Engineer: How does a small helical protein hold on to a surface that mixes greasy side chains with charged arginines and polar serines? That is the problem posed by this site on a STAS domain-containing protein from Cerasicoccus, and the candidate is a 92-residue minibinder.

Target sequence: MSTEHFTVQDLENGRLILLQGQLHAAACGSMNDDLLAVCEETDGPVTFDLGGVSFVASSFLRTVLTVNRAKARDAGFAIINVQPEVKKVFKMAGLWDALGMSKTN

Starting binder sequence: SNAEVREILKEALEDFEKLAELVKELLTSHEDKVAFFKWFILEVFGESSGFSIEFRRRLMDALDEFENREITYDEFIEKLKEAFEDEIEALQ

Co-folded model of the target and the binder:
């Protein structure tokens, strides 16, 4: 599945989701349901590649937390390639270490 | 406009219970919970948001009570929900 804001790559085990753009409230409104559905359909681990993402709103963080709860303890969930300004958001929100992002970035 | 602000609050209220539960489960330390909601309130309801100073003060006062351990996490979440509901009512 591909949308304006993300592309899904099937891996031998799990999926890589490449997100892109400025994930402000409007972008999240159009993409979050599709993104959650892809994650829920995936039997294996899910990785979010944020290399193309320059901004995130709170609704994106809620989606990340939802996927993390669903995937992290069983199949796996990782976030990679986080840009400096987005890293600041995750750190300011207190999520950087809790989401394991210090280990994957 | 009042209609736009009211819709933002309704969406925030619908998502807020899920967000609060996810934060409670993920962020086990008091300090991390405080940091998250300080960022959340300032990002979502900050000066550029169009919300009144009285509403924003109410949210920050609740956060200060939680930070100072004067109320529990669950009581803090209820105070925020009540503030959202009261503001929605005031904007009708």
């Amino acid at each position: 599945m591909s949308t304006e804001h993300f592309t899904v790559q099937d891996l031998e085990n799990g999926r890589l989701i490449l997100l892109q753009g400025q994930l402000h409230a409007a972008a999240c409104g159009s993409m979050n349901d599709d993104l959650l559905a892809v994650c829920e359909e995936t039997d294996g681990p899910v990785t979010f590649d944020l290399g193309g993402v320059s901004f995130v709103a709170s609704s994106f963080l809620r989606t990340v937390l939802t996927v993390n709860r669903a995937k992290a303890r069983d199949a796996g969930f990782a976030i990679i390639n986080v840009q400096p300004e987005v890293k600041k958001v995750f750190k300011m929100a207190g999520l950087w270490d809790a989401l394991g992002m210090s280990k994957t970035n | 406009s009042n209609a736009e602000v009211r819709e933002i609050l309704k969406e925030a209220l619908e998502d807020f219970e899920k967000l609060a539960e996810l934060v409670k489960e993920l962020l086990t330390s008091h300090e991390d919970k405080v940091a998250f909601f300080k960022w959340f309130i300032l990002e979502v309801f900050g000066e550029s948001s169009g919300f009144s100073i009285e509403f924003r003060r109410r949210l920050m006062d609740a956060l200060d009570e939680f930070e100072n351990r004067e109320i529990t996490y669950d009581e803090f979440i209820e105070k925020l929900k009540e503030a959202f509901e009261d503001e929605i009512e005031a904007l009708q």

Analyst: Every structure and outcome here comes from computation, and none is confirmed by experiment. Each mutant is compared with the template, the best design so far. Of the residues we discuss, those numbered below 50 are the binder's and those above 50 are the target's.

Engineer: What does the substitution D32E do? Asp32, in the binder's second helix, only grazes target Ala93 and Gly94.

Analyst: Computed binding is essentially unchanged, so the template stays. Glu32 makes no lasting contact, and losing so faint a touch seems to cost little.

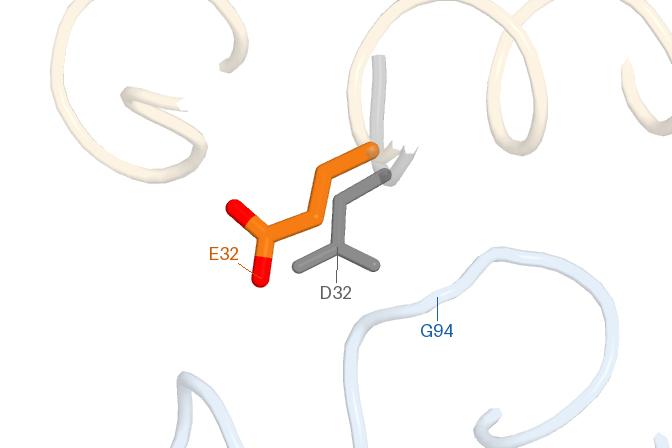
D32E near target Gly94, with the old side chain gray, the new one orange and target residues blue, as in all the close-ups. Each close-up shows one of several predicted models, with close polar atoms joined by dashes; the text goes by what most predictions agree on, which may be fewer bonds.

Engineer: Glu25, in the first helix, forms a salt bridge with target Arg69. What about E25H?

Analyst: The mutant underperforms in silico. His25 only brushes Arg69. Histidine is mostly uncharged at neutral pH, so it probably cannot replace the carboxylate's attraction to arginine.

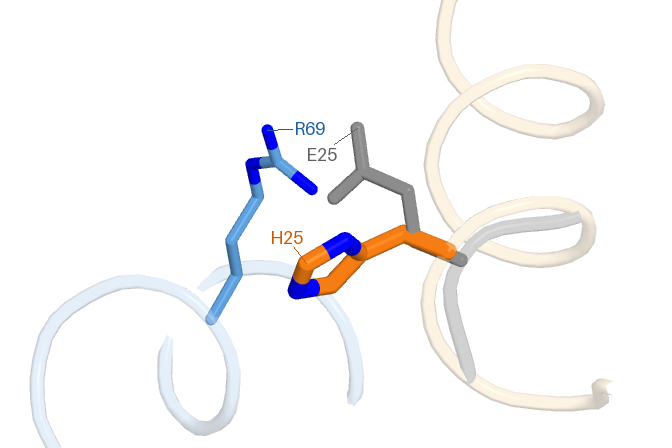
E25H beside target Arg69.

Engineer: And E25Y, with tyrosine in place of that same salt-bridging glutamate?

Analyst: It is inferior by the score. Tyr25 finds no steady partner, and binder Leu26 loses target Leu99, among other shifts. Both replacements remove the negative charge, which suggests that charge is what Arg69 rewards.

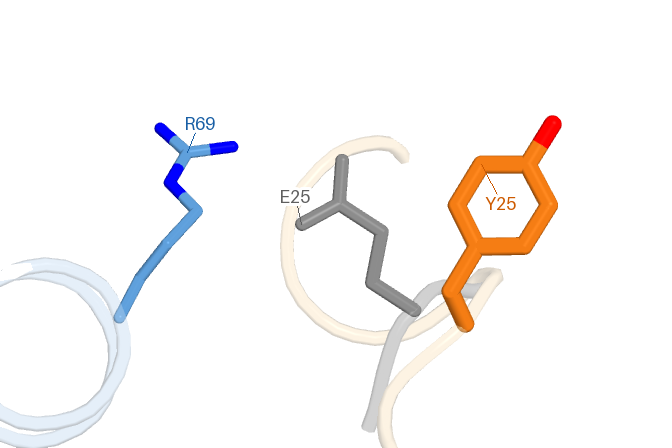
E25Y beside target Arg69.

Engineer: Asp15, also in the first helix, lies against target Arg62 and forms a salt bridge with it. How does D15Y fare?

Analyst: Computed binding goes down sharply. Tyr15 still rests on Arg62 and hydrogen-bonds to Ser58, but the salt bridge is gone. Binder Leu26 also moves from Ala98 and Leu99 to Leu65 and Arg69. A neutral hydrogen bond apparently does not make up for the lost charge pair and altered seating.

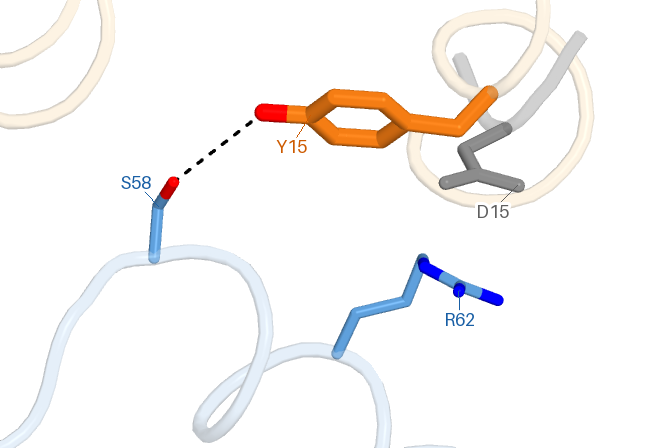
D15Y with target Ser58 and Arg62.

Engineer: Take D15M, L19K and L27F together. Asp15 pairs with target Arg62, Leu19 leans on that same arginine, and Leu27, in a loop, touches Leu95.

Analyst: This mutant is far inferior by the score. Its placement on the target is too uncertain to read contacts from. Removing an acid and adding a lysine near Arg62 could be electrostatically costly, but no single substitution can be blamed.

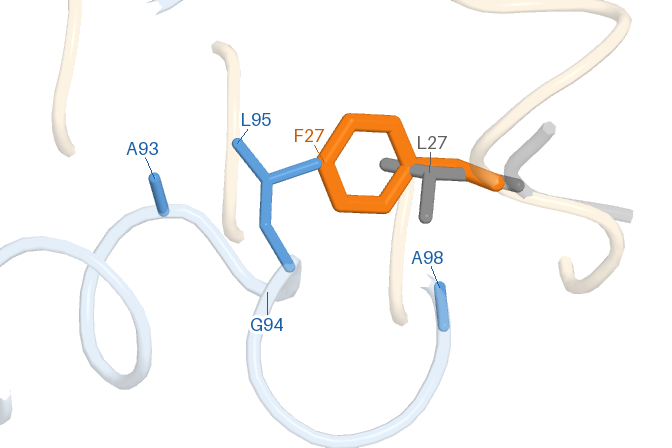
L27F with target Ala93, Gly94, Leu95 and Ala98, the mutant overlaid on the earlier design's pose.

Engineer: Leu22 in the first helix nestles against target Leu65, Thr66 and Arg69. What happens with its isomer, in L22I?

Analyst: It is predicted to bind more weakly. Ile22 keeps Leu65 and Arg69 but misses Thr66, and binder Trp39 loses Val89. Isoleucine branches closer to the backbone, which may change how the helix settles on the target.

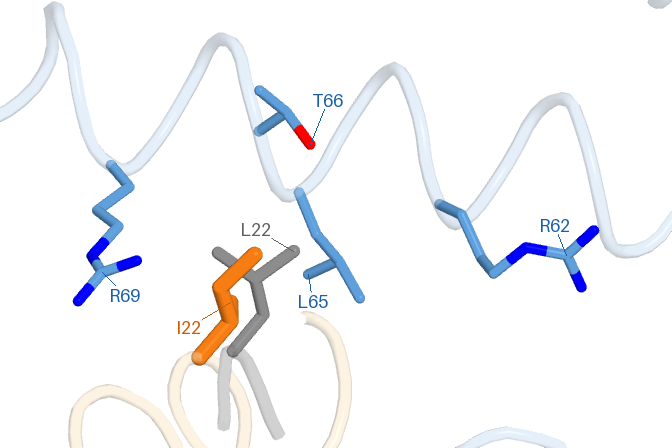
L22I among target Arg62, Leu65, Thr66 and Arg69.

Engineer: Trp39 in the second helix covers target Ser58, Leu61, Val89, Met92 and Ala93. What does W39I give?

Analyst: Computed binding goes down. Of those partners, Ile39 reaches only Met92 and Ala93. Binder Glu43 gains Ala57 and Ser58, and Leu26 gains Leu65, but a short branched side chain probably leaves too much of this largely hydrophobic pocket empty.

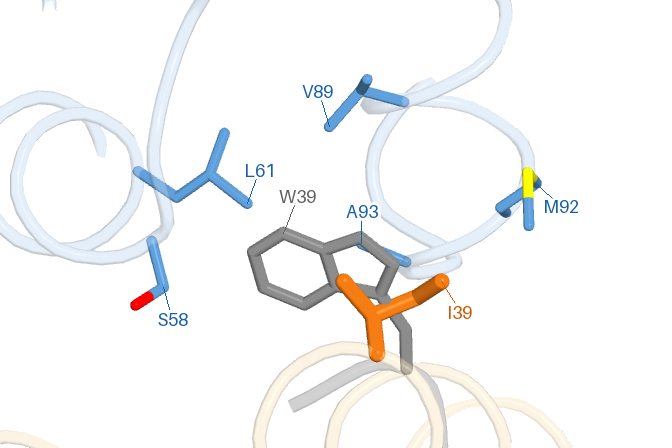
W39I with target Ser58, Leu61, Val89, Met92 and Ala93.

Engineer: What about L19P, at the leucine resting on target Arg62?

Analyst: It underperforms badly in silico, and no reliable binding arrangement emerges. Proline lacks the backbone NH that a helix needs for hydrogen bonding, so it may distort the first helix as well as remove leucine's bulk.

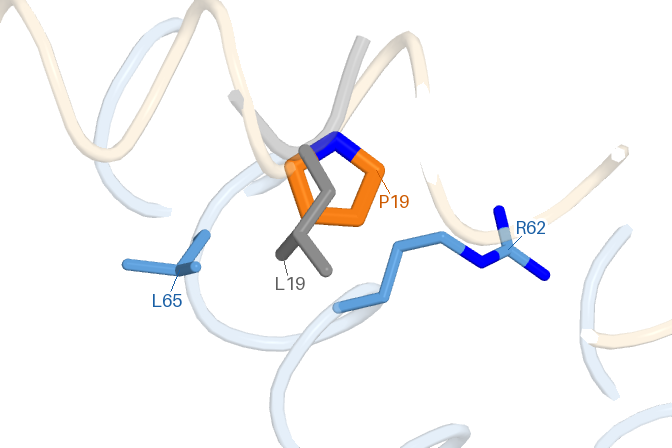
L19P near target Arg62 and Leu65.

Engineer: Suppose L22I, D32T and W39I come together. Leu22 meets target Leu65, Thr66 and Arg69, Asp32 skims Ala93 and Gly94, and Trp39 fills the pocket by Met92.

Analyst: The combination is inferior by the score. Both isoleucines lose the same partners as they do singly, Thr32 stays marginal, and binder Asp15 lets go of Arg62. New contacts from binder Phe36 and Glu43 apparently do not compensate. The template is still the starting design.

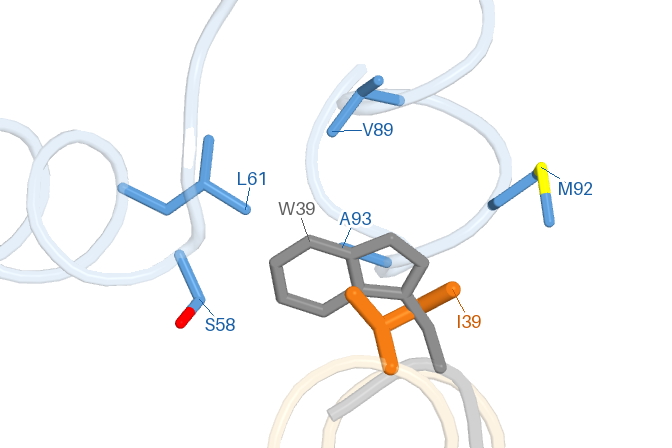
W39I in the combined mutant, with target Ser58, Leu61, Val89, Met92 and Ala93.

Engineer: Glu47 in the second helix has no persistent contact with the target. What does E47Q do?

Analyst: It outperforms the template in silico and is carried forward. Gln47 has no persistent contact either. Elsewhere, binder Lys18 now lies against Arg62, while Asp15 no longer packs there. The contacts do not explain the gain.

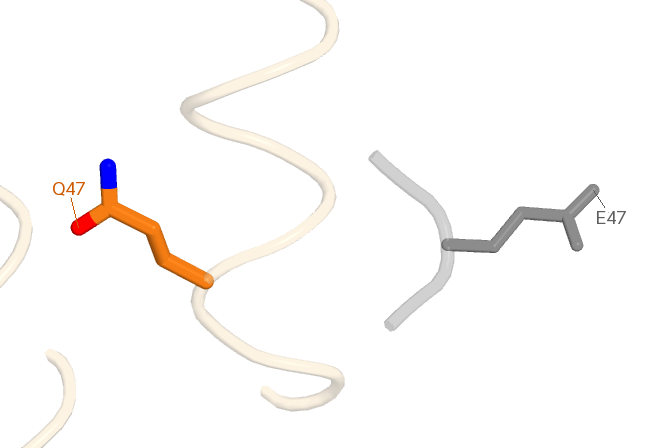
E47Q, with the old binder overlaid on the new pose and no target residue near enough to draw.

Engineer: On that template, consider E17K, K33R and E43D. None of the original residues holds a stable contact with the target.

Analyst: Computed binding goes down. Lys17 and Arg33 remain uninvolved, and Asp43 just grazes Ser58. Binder Leu26 again trades Ala98 and Leu99 for Leu65 and Arg69. That shift may matter, but it cannot be assigned to one substitution.

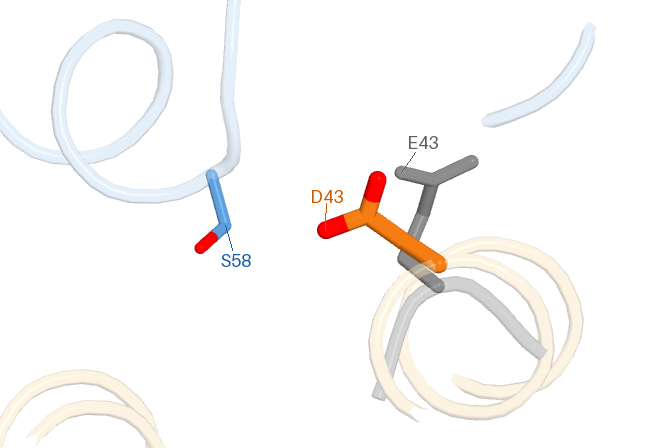
E43D near target Ser58.

Engineer: What about F16L, K18E and E43D? Phe16 and Glu43 have no regular target partner, while Lys18 sits against target Arg62, positive beside positive.

Analyst: This mutant is predicted to bind more tightly and becomes the template, with all three substitutions. Glu18 keeps the packing on Arg62 and adds a salt bridge, and binder Asp15 gains a hydrogen bond to Ser59. Leu16 stays out of contact, and Asp43 lightly touches Ser58. Turning repulsion into attraction is a plausible reason, though no mutant isolates K18E.

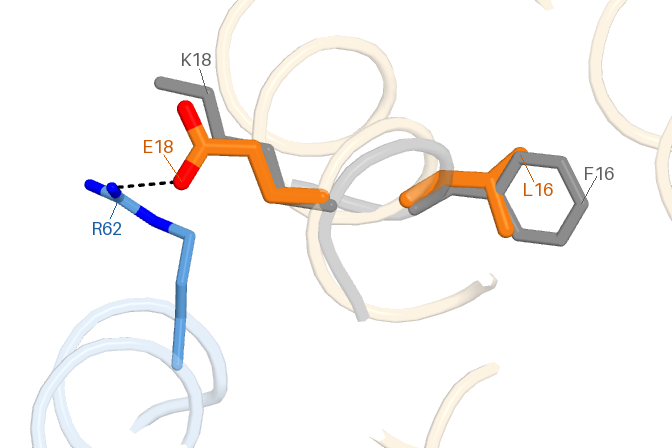
K18E and F16L, with target Arg62.

Engineer: Now take E18H, E25W and F40L. Glu18 pairs with target Arg62, Glu25 pairs with Arg69, and Phe40 rests on Ser58.

Analyst: Computed binding goes down steeply, and the binder has no dependable position on the target. Removing an acidic partner from both arginines is a likely cause, but the smaller side chain at position 40 could contribute too.

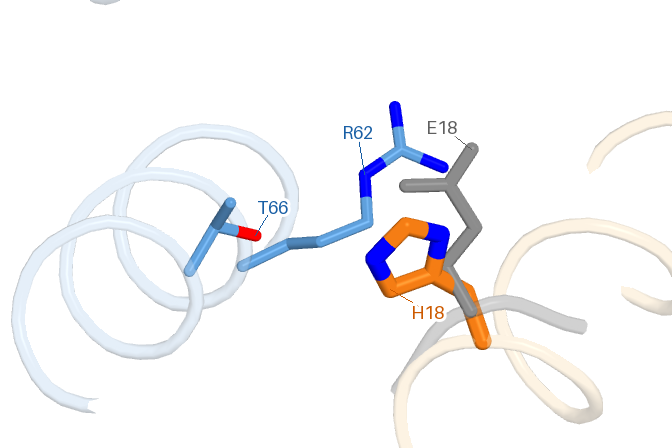
E18H near target Arg62 and Thr66.

Engineer: How does L19T fare, at the leucine that leans on target Arg62?

Analyst: It is predicted to bind much more weakly. Thr19 makes only glancing contact with Arg62 and Leu65. Binder Asp15 loses its hydrogen bonds to Ser59, although Asp43 gains one to Ser58. Like proline, threonine is shorter than leucine and less suited to a helix, so this position seems to need both nonpolar reach and a regular backbone.

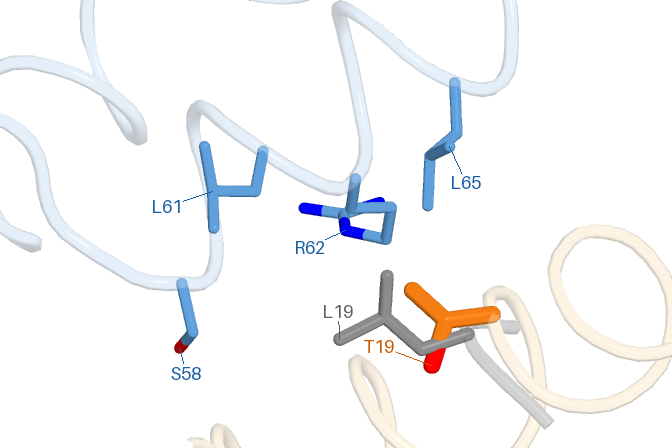
L19T with target Ser58, Leu61, Arg62 and Leu65.

Engineer: What of L22F, E25R and L27M? In this template Leu22 contacts target Leu65 and Arg69, Glu25 pairs with Arg69, and Leu27 touches Leu95.

Analyst: The mutant is greatly inferior by the score. Phe22 meets Leu65 and Leu95, while Arg25 and Met27 hold no steady contact. Arg62 now pairs with binder Glu11 and Glu14, losing its salt bridge to Glu18 and its packing with Leu19. The first helix seems to have slipped, perhaps through added bulk or repulsion between Arg25 and Arg69, but the causes cannot be separated.

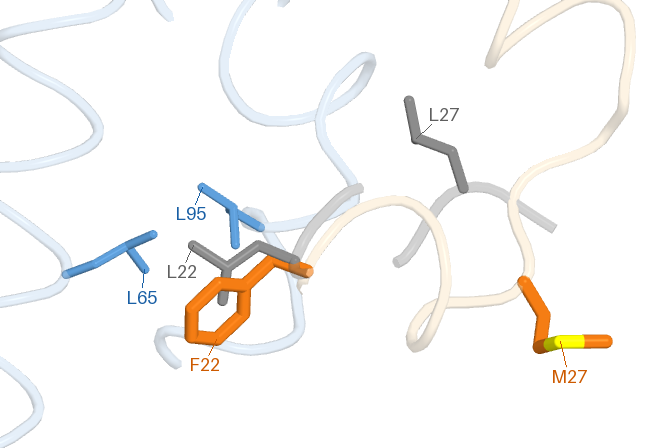
L22F and L27M with target Leu65 and Leu95, the old binder overlaid on the new pose.

Engineer: And L22I alone on the present template, where Leu22 lies against target Leu65 and Arg69?

Analyst: It underperforms in silico by a wide margin. Ile22 keeps both partners, so its own contacts do not explain the drop. Binder Leu26 loses Leu99 and Asp15 loses its bond to the Ser59 backbone, while other contacts form. With the earlier L22I result, this suggests that leucine's shape helps seat the surrounding interface.

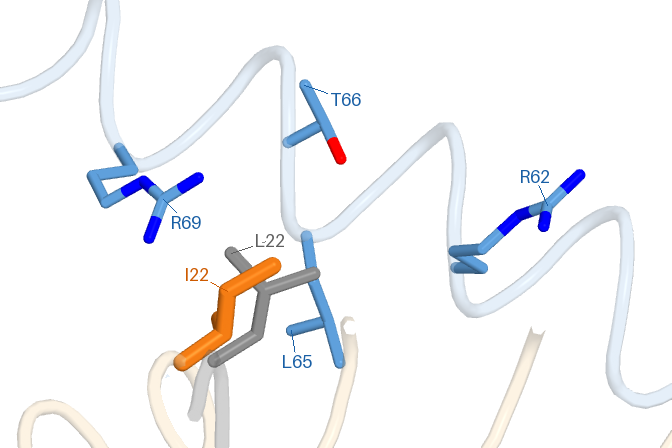
L22I on the updated template, among target Arg62, Leu65, Thr66 and Arg69.

Engineer: What does W39F do? Trp39 still spans target Ser58, Leu61, Val89, Met92 and Ala93.

Analyst: Computed binding goes up, and the substitution is kept. Phe39 retains all of those partners. Binder Asp43 now packs on Ala57 and hydrogen-bonds to the Ser58 backbone, while Asp15 packs on Arg62 but gives up bonds to Ser58 and the Ser59 backbone. The smaller ring may let the second helix settle closer while still covering the pocket, which isoleucine does not.

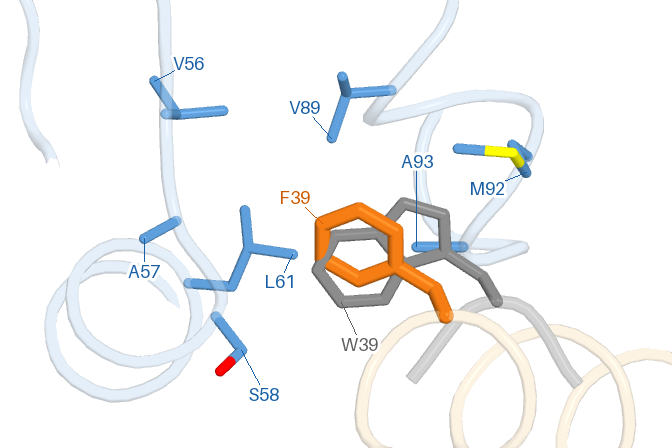
W39F with target Val56, Ala57, Ser58, Leu61, Val89, Met92 and Ala93.

Engineer: Which design is the best overall?

Analyst: That last mutant, which carries F16L, K18E, W39F, E43D and E47Q. It is far superior to the start by the score, and its interface is predicted with confidence.

Final binder sequence: SNAEVREILKEALEDLEELAELVKELLTSHEDKVAFFKFFILDVFGQSSGFSIEFRRRLMDALDEFENREITYDEFIEKLKEAFEDEIEALQ

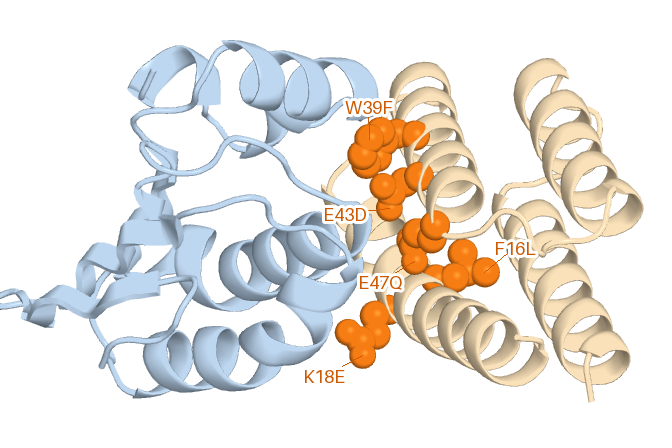
The whole final complex, with the target pale blue, the binder pale orange and the side chains that differ from the start as orange spheres.

Engineer: So what does this target want from a binder?

Analyst: The predictions favor acids facing its arginines: binder Asp15 and Glu18 at Arg62, and Glu25 at Arg69. Between them, they favor leucines at 19 and 22, packed against Arg62 and against Leu65, Thr66 and Arg69, respectively. At 39 they favor an aromatic ring over Leu61, Val89, Met92 and Ala93, with phenylalanine ahead of tryptophan.

The modelled interface also uses binder Leu26, Leu27 and Phe36 to cover the hydrophobic surface around Leu95, Ala98 and Leu99. At the polar edge, Phe40 rests on Ser58, Asp43 hydrogen-bonds to it, and Asp15 bonds to Ser59. No mutant tests Leu26, Leu27, Phe36, Phe40 or Asp43 on its own, so their roles are less certain.

The predictions argue against neutral replacements at 15 and 25, proline or threonine at 19, and isoleucine at 22 or 39. More tentatively, since that evidence comes from combined substitutions, they argue against positive charges facing either arginine.